Design review of a minibinder against a bacterial ASCH domain-containing protein

The target is a bacterial ASCH domain-containing protein: MIILPIKRKWYEMILTGEKKEEYREIKPYYKSRFKKVFYMYPHSFIPYGWDVHEVVFRNGYSKESPSFRALCSLDIKTGREEWGAEPGVEYYVLTIKEIIEGTQEGESNGAGQKAKV

The starting binder, and first template, has 66 residues: GNPAALKIPFGRALERAKAEARRRGESVSKAVLKFLQENMGENAPETEKDALFVVEDFYDWAEDLQ

This is the structural model for those sequences.
Amino acid sequence: MIILPIKRKWYEMILTGEKKEEYREIKPYYKSRFKKVFYMYPHSFIPYGWDVHEVVFRNGYSKESPSFRALCSLDIKTGREEWGAEPGVEYYVLTIKEIIEGTQEGESNGAGQKAKV
Amino acid sequence: GNPAALKIPFGRALERAKAEARRRGESVSKAVLKFLQENMGENAPETEKDALFVVEDFYDWAEDLQ
């Protein structure tokens, strides 16, 4: 399971639907995490919409931190400055396809935005 | 230590682990890796280099809270 710490501003913007992508630097730490879940081969034949997986976004580093689950696809591309990307810089780009409701927090890795424990 | 990190329980525990390694004359980066492996579950880094990257990312997050 992928749990990504995220700053409050981006956390809230994803939950409101304003921000559709989340960005991570292309670093070995992220590569090793993402390749255990996503298909990261450069196959132009694989539709990106089929490789969709659950990611937990958490505003914090404790089990009690606010969190939510989302279904994401993964690409390597430039992002949008309004959503925190530096212009012209490539990232691991997580495209948010759906926010999963019904699991807010309390018993495992965190809390949803609206309910925390 | 990082002042913003010290306002956070995870950050206080991290700084205690670093201070203990220094007191014992042990590698701080190895102590950080061990701390993260004990506290981040399956999302923990696997190398000292990745552990230092994760700590810098945590400090950046903590500073944003200020």

Every structure and every effect on binding described here comes from computation, not experiment.

The first variant changes valine 54 to leucine and aspartate 64 to glutamate in the binder's fourth helix, where they rest against target Tyr29 and Lys7, respectively. With both in place, the binder is predicted to bind far worse. No reliable bound arrangement emerges, so contacts cannot explain the loss or single out either mutation.

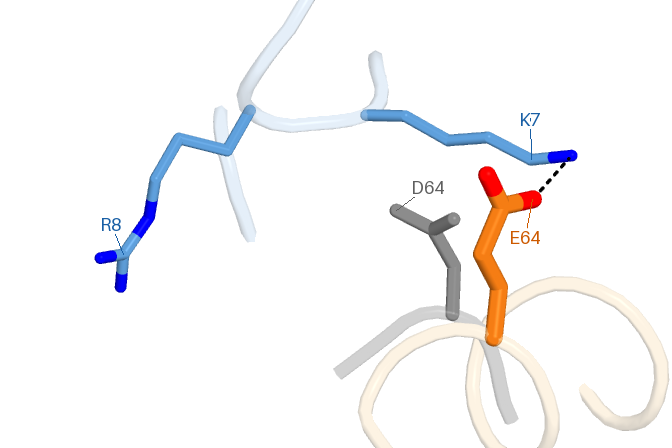
Aspartate 64 to glutamate near target Lys7 and Arg8, with the old side chain gray, the new orange and target residues blue. Dashes in these pictures mark polar contacts in a single prediction; the text goes by what most predictions agree on, which may be fewer bonds.

Lysine 49 to alanine alters a fourth-helix position with no steady target contact. Predicted affinity improves, and this becomes the template. Ala49 makes no steady contact either, but target Arg33 trades a hydrogen bond with the binder's Ala44 backbone for bonding and packing with binder Asn43. The benefit is presumably indirect.

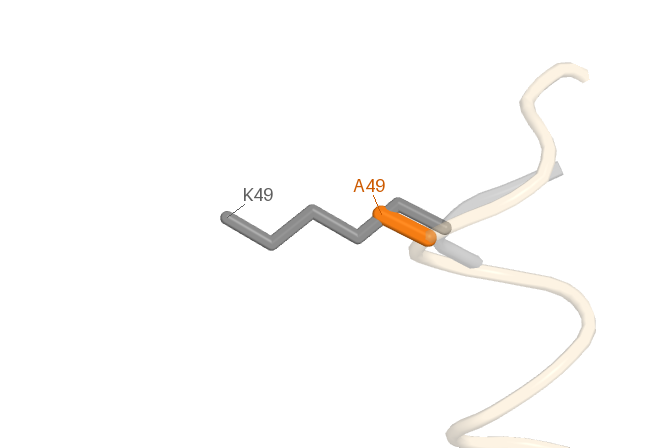
Lysine 49 to alanine, with no target residue near enough to draw.

Glutamate 42 to isoleucine replaces a loop residue that hydrogen-bonds to the backbone of target Met1. Under this variant, interaction is expected to be strongly disfavoured. Ile42 lies against Met1, but its side chain cannot hydrogen-bond. The binder shifts and its Trp61 loses a bond to the target's Ile6 backbone, suggesting that this loop influences how the helix sits.

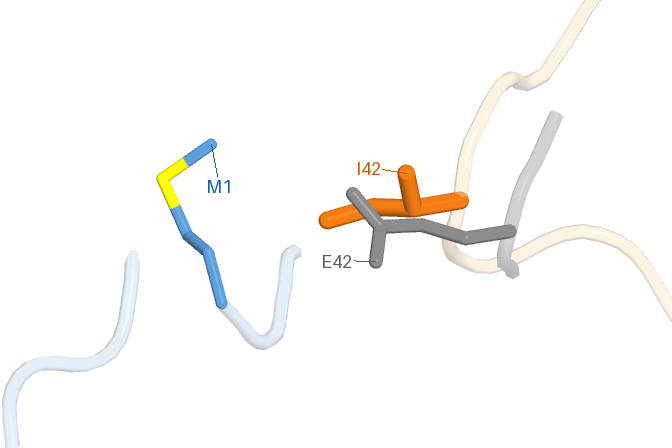
Glutamate 42 to isoleucine beside target Met1.

Glutamate 42 to aspartate shortens the same side chain, alongside phenylalanine 58 to tyrosine, at a fourth-helix contact with target Tyr61. Compared with the template, the binder shows a large loss of predicted affinity. It shifts, with Tyr58 still against Tyr61 and Asp42 only grazing target Arg33. Shorter reach may matter, though the mutations are not separated.

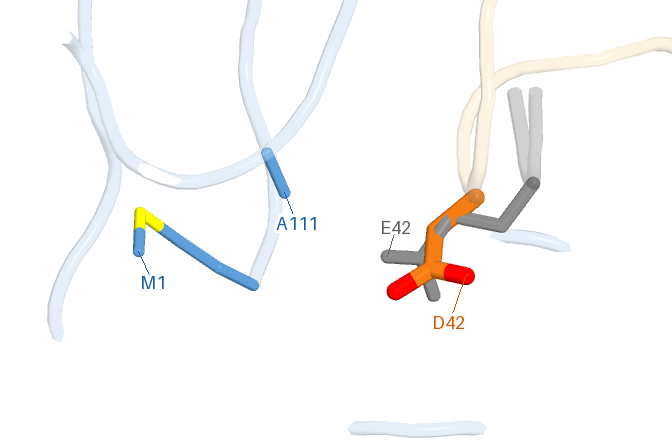
Glutamate 42 to aspartate, with target Met1 and Ala111.

Aspartate 60 to glutamine neutralises a fourth-helix residue that forms a salt bridge with target Lys7. The mutation is predicted to leave the binder holding much less tightly. Gln60 has no steady contact, and binder Trp61 loses its hydrogen bonds to target Ile6 and Asn59. Binder Asp64 picks up a bridge to Lys7, apparently a poor substitute for charge at position 60.

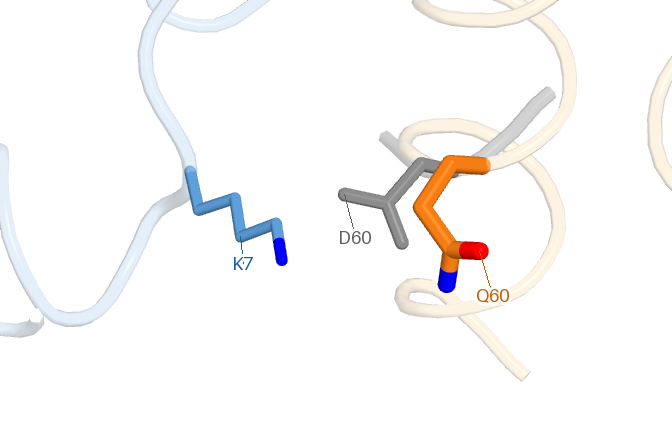
Aspartate 60 to glutamine beside target Lys7.

Asparagine 43 to aspartate comes with phenylalanine 53 to threonine. In the loop, Asn43 touches target Ile3 and hydrogen-bonds to Tyr29 and Arg33; on the fourth helix, Phe53 lies against target Lys27, Tyr29 and Tyr30. With this pair, the binder is expected to bind better, and both enter the template.

Asp43 forms a salt bridge with Arg33 and bonds to the Ile3 backbone, while the smaller Thr53 keeps the same neighbours. Binder Asp50 gains a bond to the target's Tyr29 backbone and binder Glu56 pairs with Lys27, although Glu42 loses its bond to target Met1. Matching the arginine's charge plausibly helps, but Thr53 may share the credit.

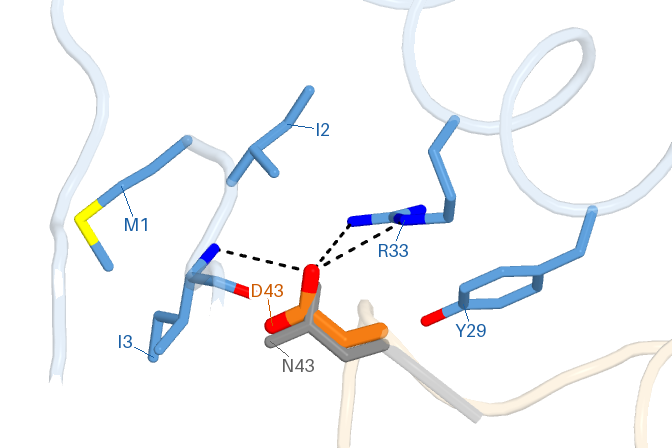
Asparagine 43 to aspartate among target Met1, Ile2, Ile3, Tyr29 and Arg33.

Glutamate 56 to aspartate shortens the fourth-helix residue now paired with target Lys27. Predicted affinity is essentially unaltered, and the template keeps glutamate. Asp56 has no lasting target contact, suggesting that this salt bridge contributes little.

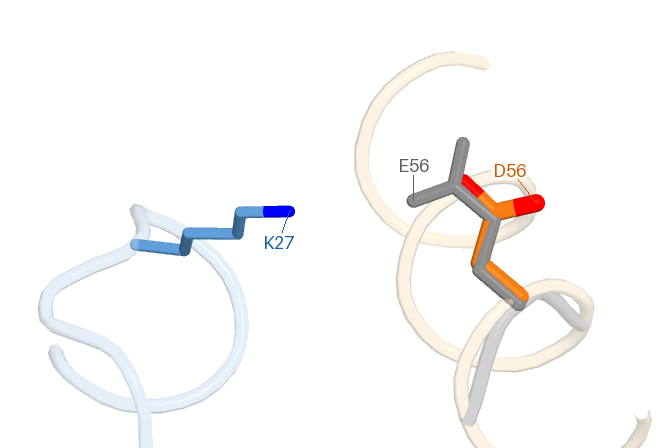
Glutamate 56 to aspartate near target Lys27.

Aspartate 43 to asparagine removes the charge facing target Arg33, while aspartate 57 to leucine replaces a fourth-helix residue that bonds to target Tyr30 near the like-charged Glu25. Modelled interaction is strongly disfavoured under this variant. Asn43 still hydrogen-bonds to Arg33 but loses the salt bridge and the Ile3 backbone bond; Leu57 rests against target Tyr29 and Tyr30. Lost polar contacts, here and along the helix, may outweigh any relief of repulsion.

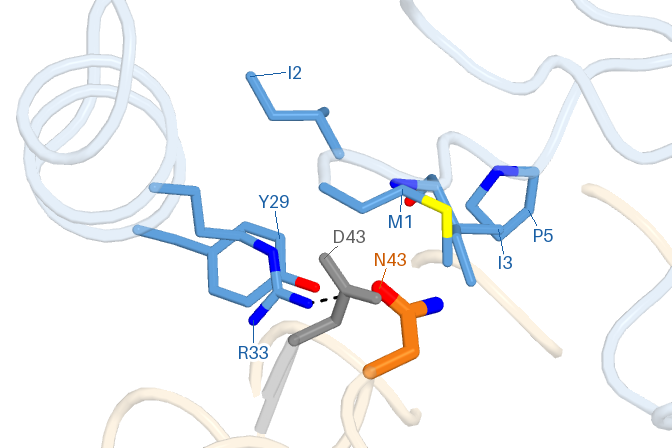
Aspartate 43 to asparagine, with target residues including Ile3, Tyr29 and Arg33.

Aspartate 43 to tyrosine and proline 45 to asparagine alter the loop where it meets target Ile3, Tyr29 and Arg33. Relative to the template, computed affinity falls steeply. The binder shifts, Tyr43 lies against target Pro5, Tyr29 and Arg33 without a salt bridge, and Asn45 scarcely reaches Tyr29. Lost charge, added bulk and a looser loop could each contribute.

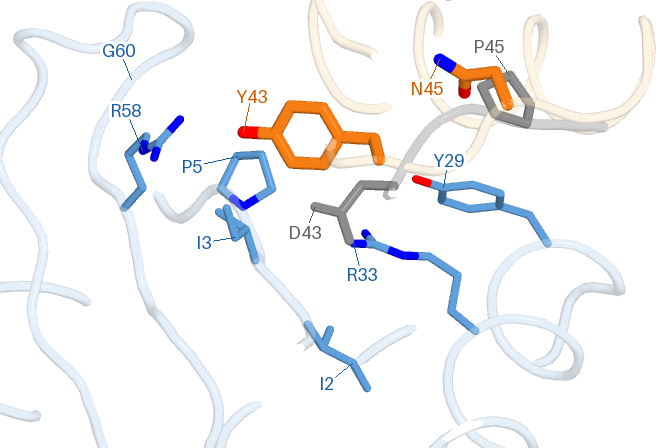
Aspartate 43 to tyrosine and proline 45 to asparagine, with target residues including Ile3, Pro5, Tyr29 and Arg33.

Phenylalanine 10 to tyrosine, in the second helix, accompanies phenylalanine 58 to threonine; both original rings touch target Tyr61. The pair is expected to leave binding much weaker. Tyr10 only brushes the Tyr61 loop, while Thr58 hydrogen-bonds to Tyr61 and touches target Pro5. The binder shifts and its Asp60 loses the bridge to target Lys7. Nonpolar partners may suit Tyr61 better.

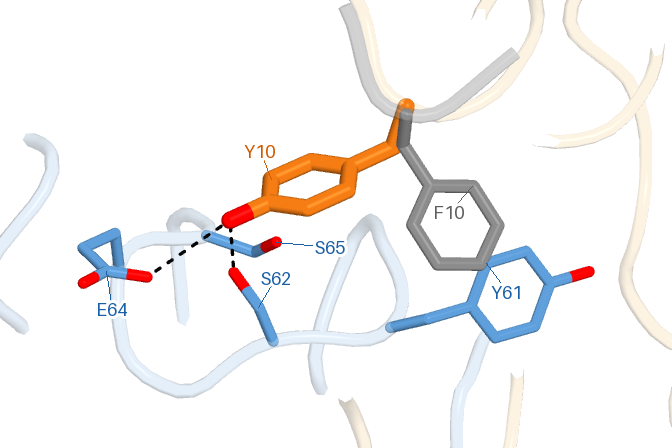
Phenylalanine 10 to tyrosine near target Tyr61, Ser62, Glu64 and Ser65, with the old binder overlaid on the new pose.

Tryptophan 61 to aspartate replaces a fourth-helix residue that lies against target Lys7, Asn59, Gly60 and Tyr61 and hydrogen-bonds to Asn59 and the Ile6 backbone. With aspartate there, predicted binding is far worse. The binder docks differently, its Asp61 pairing with target Arg33. The broad indole ring, combining packing with hydrogen bonding, probably anchors the original arrangement.

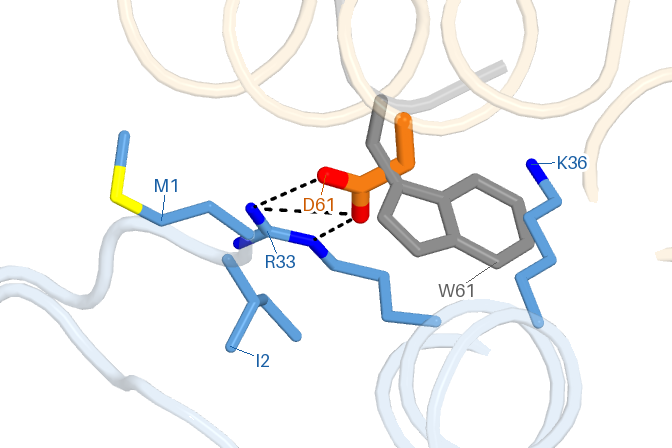
Tryptophan 61 to aspartate near target Met1, Ile2, Arg33 and Lys36, with the old binder overlaid on the new pose.

Isoleucine 8 to threonine changes a loop residue that grazes target Tyr61, and aspartate 50 to asparagine changes a fourth-helix residue that touches target Pro28 and Tyr29 and bonds to the latter's backbone. Predicted affinity improves, and both join the template. Thr8 has no steady contact and Asn50 keeps the aspartate's interactions, so the contacts do not explain the gain.

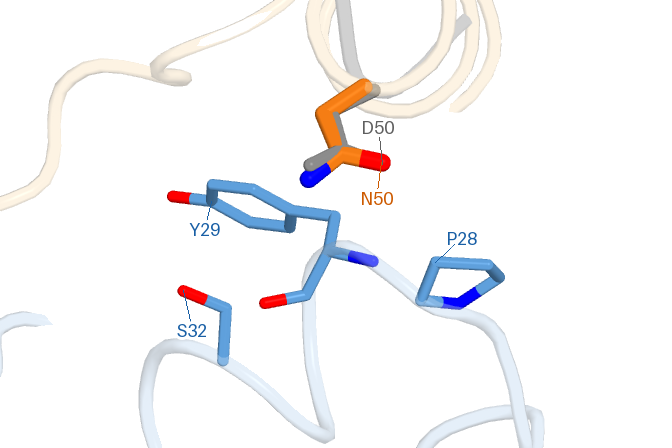
Aspartate 50 to asparagine beside target Pro28, Tyr29 and Ser32.

Phenylalanine 10 to leucine and valine 54 to aspartate alter contacts with target Tyr61 and Tyr29, respectively. Under this variant, interaction is predicted to be heavily disfavoured. The binder cannot be placed with confidence. Pressing a charge against the Tyr29 ring could be costly, but there are no contacts to confirm it.

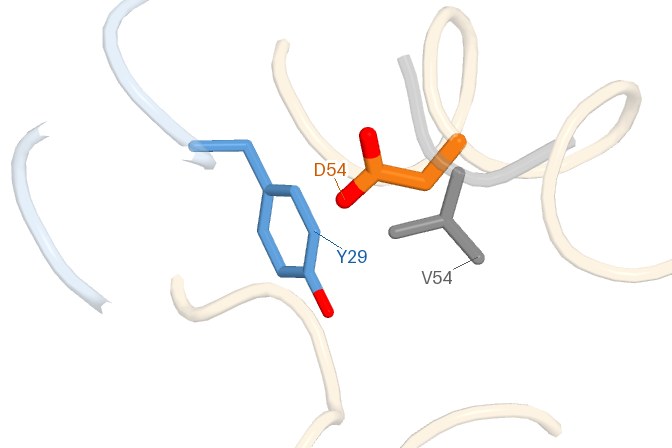
Valine 54 to aspartate near target Tyr29, with the variant overlaid on the template's pose.

Proline 45 to phenylalanine changes a loop residue resting on target Tyr29. Against the template, the binder shows a large loss of computed affinity. Phe45 still meets Tyr29, but binder Asp43 loses its hydrogen bonds to target Ile3 and Tyr29, and Asn50 leaves target Pro28. Proline's rigid backbone probably helps position its neighbours.

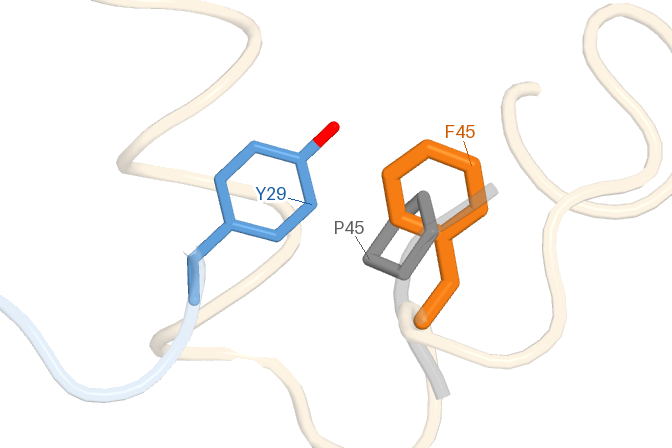
Proline 45 to phenylalanine beside target Tyr29.

Phenylalanine 58 to leucine replaces a ring lying against target Tyr61. The binder is expected to hold about as tightly, and the template keeps phenylalanine. Leu58 maintains the packing and adds a backbone hydrogen bond to Tyr61, while binder Asp64 loses its bridge to target Lys7. A sizeable nonpolar side chain seems sufficient here.

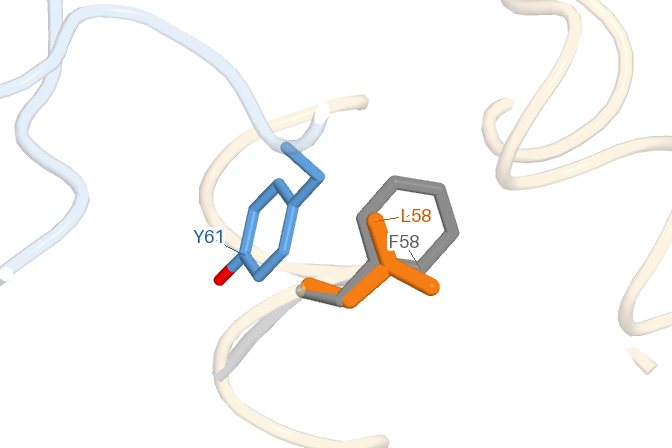
Phenylalanine 58 to leucine beside target Tyr61.

Phenylalanine 10 to isoleucine and valine 54 to alanine shrink side chains touching target Tyr61 and Tyr29. With both in place, modelled binding is far worse. Ala54 still meets Tyr29, but Ile10 hardly reaches Tyr61, the binder shifts, and its Asp43 loses the bonds to target Ile3 and Tyr29. Either smaller residue may fill its space too poorly.

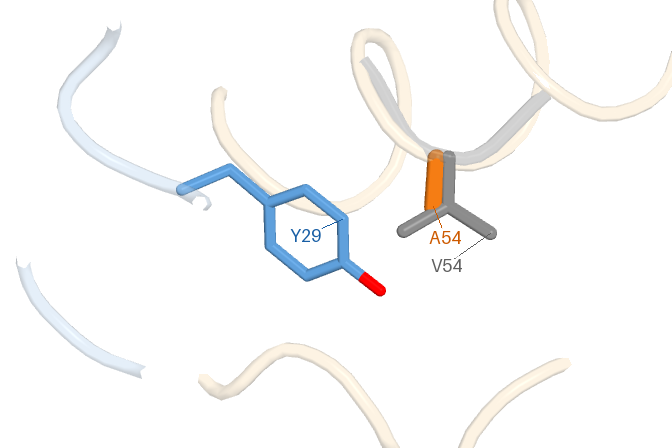
Valine 54 to alanine beside target Tyr29.

Glutamate 42 to glutamine is paired with asparagine 50 to phenylalanine. Glu42 now bonds through its backbone to target Arg33, and Asn50 to the target's Tyr29 backbone. Predicted affinity is compromised. Gln42 only skims target Met1, while Phe50 touches target Pro28, Tyr29 and Ser32 without the hydrogen bond. Binder Pro45 also leaves Tyr29, so either mutation may unsettle the loop.

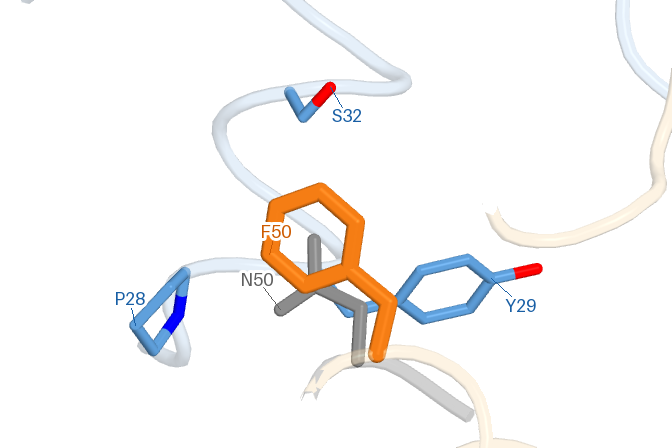
Asparagine 50 to phenylalanine beside target Pro28, Tyr29 and Ser32.

The best design carries Thr8, Asp43, Ala49, Asn50 and Thr53, has a confidently modelled interface, and is predicted to bind far better than the start: GNPAALKTPFGRALERAKAEARRRGESVSKAVLKFLQENMGEDAPETEANALTVVEDFYDWAEDLQ

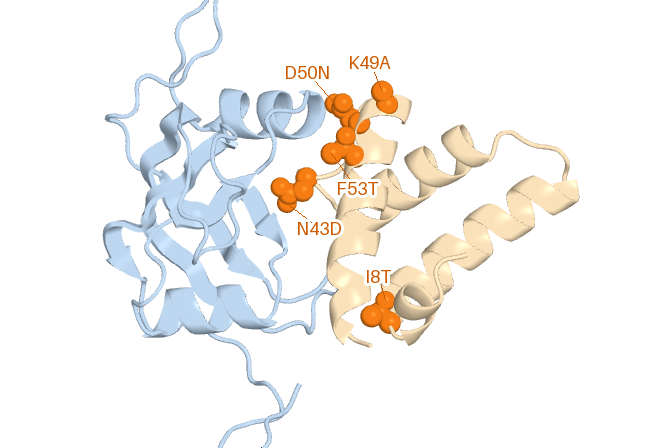
The final complex, with the target pale blue, the binder pale orange and side chains that differ from the start as orange spheres.

The predictions favour a binder that holds two regions of this target. Around target Ile3, Tyr29 and Arg33, they prefer a loop with glutamate at 42, a short acidic side chain at 43 and proline at 45, supported by a hydrogen-bonding asparagine at 50 and a compact valine at 54. Threonine suffices at 53, and alanine is preferred to lysine at 49. Around target Lys7 and Tyr61, they favour the binder's Asp60 for charge, Trp61 for packing and hydrogen bonds, phenylalanine at 10, and phenylalanine or leucine at 58.

The changes to avoid are neutralising binder position 60, making 42 hydrophobic, and giving up Pro45 or Trp61. Neutralising 43 or altering 10 or 54 also looks unfavourable, though that evidence comes only from paired mutations. The salt bridge from binder Glu56 to target Lys27 appears dispensable.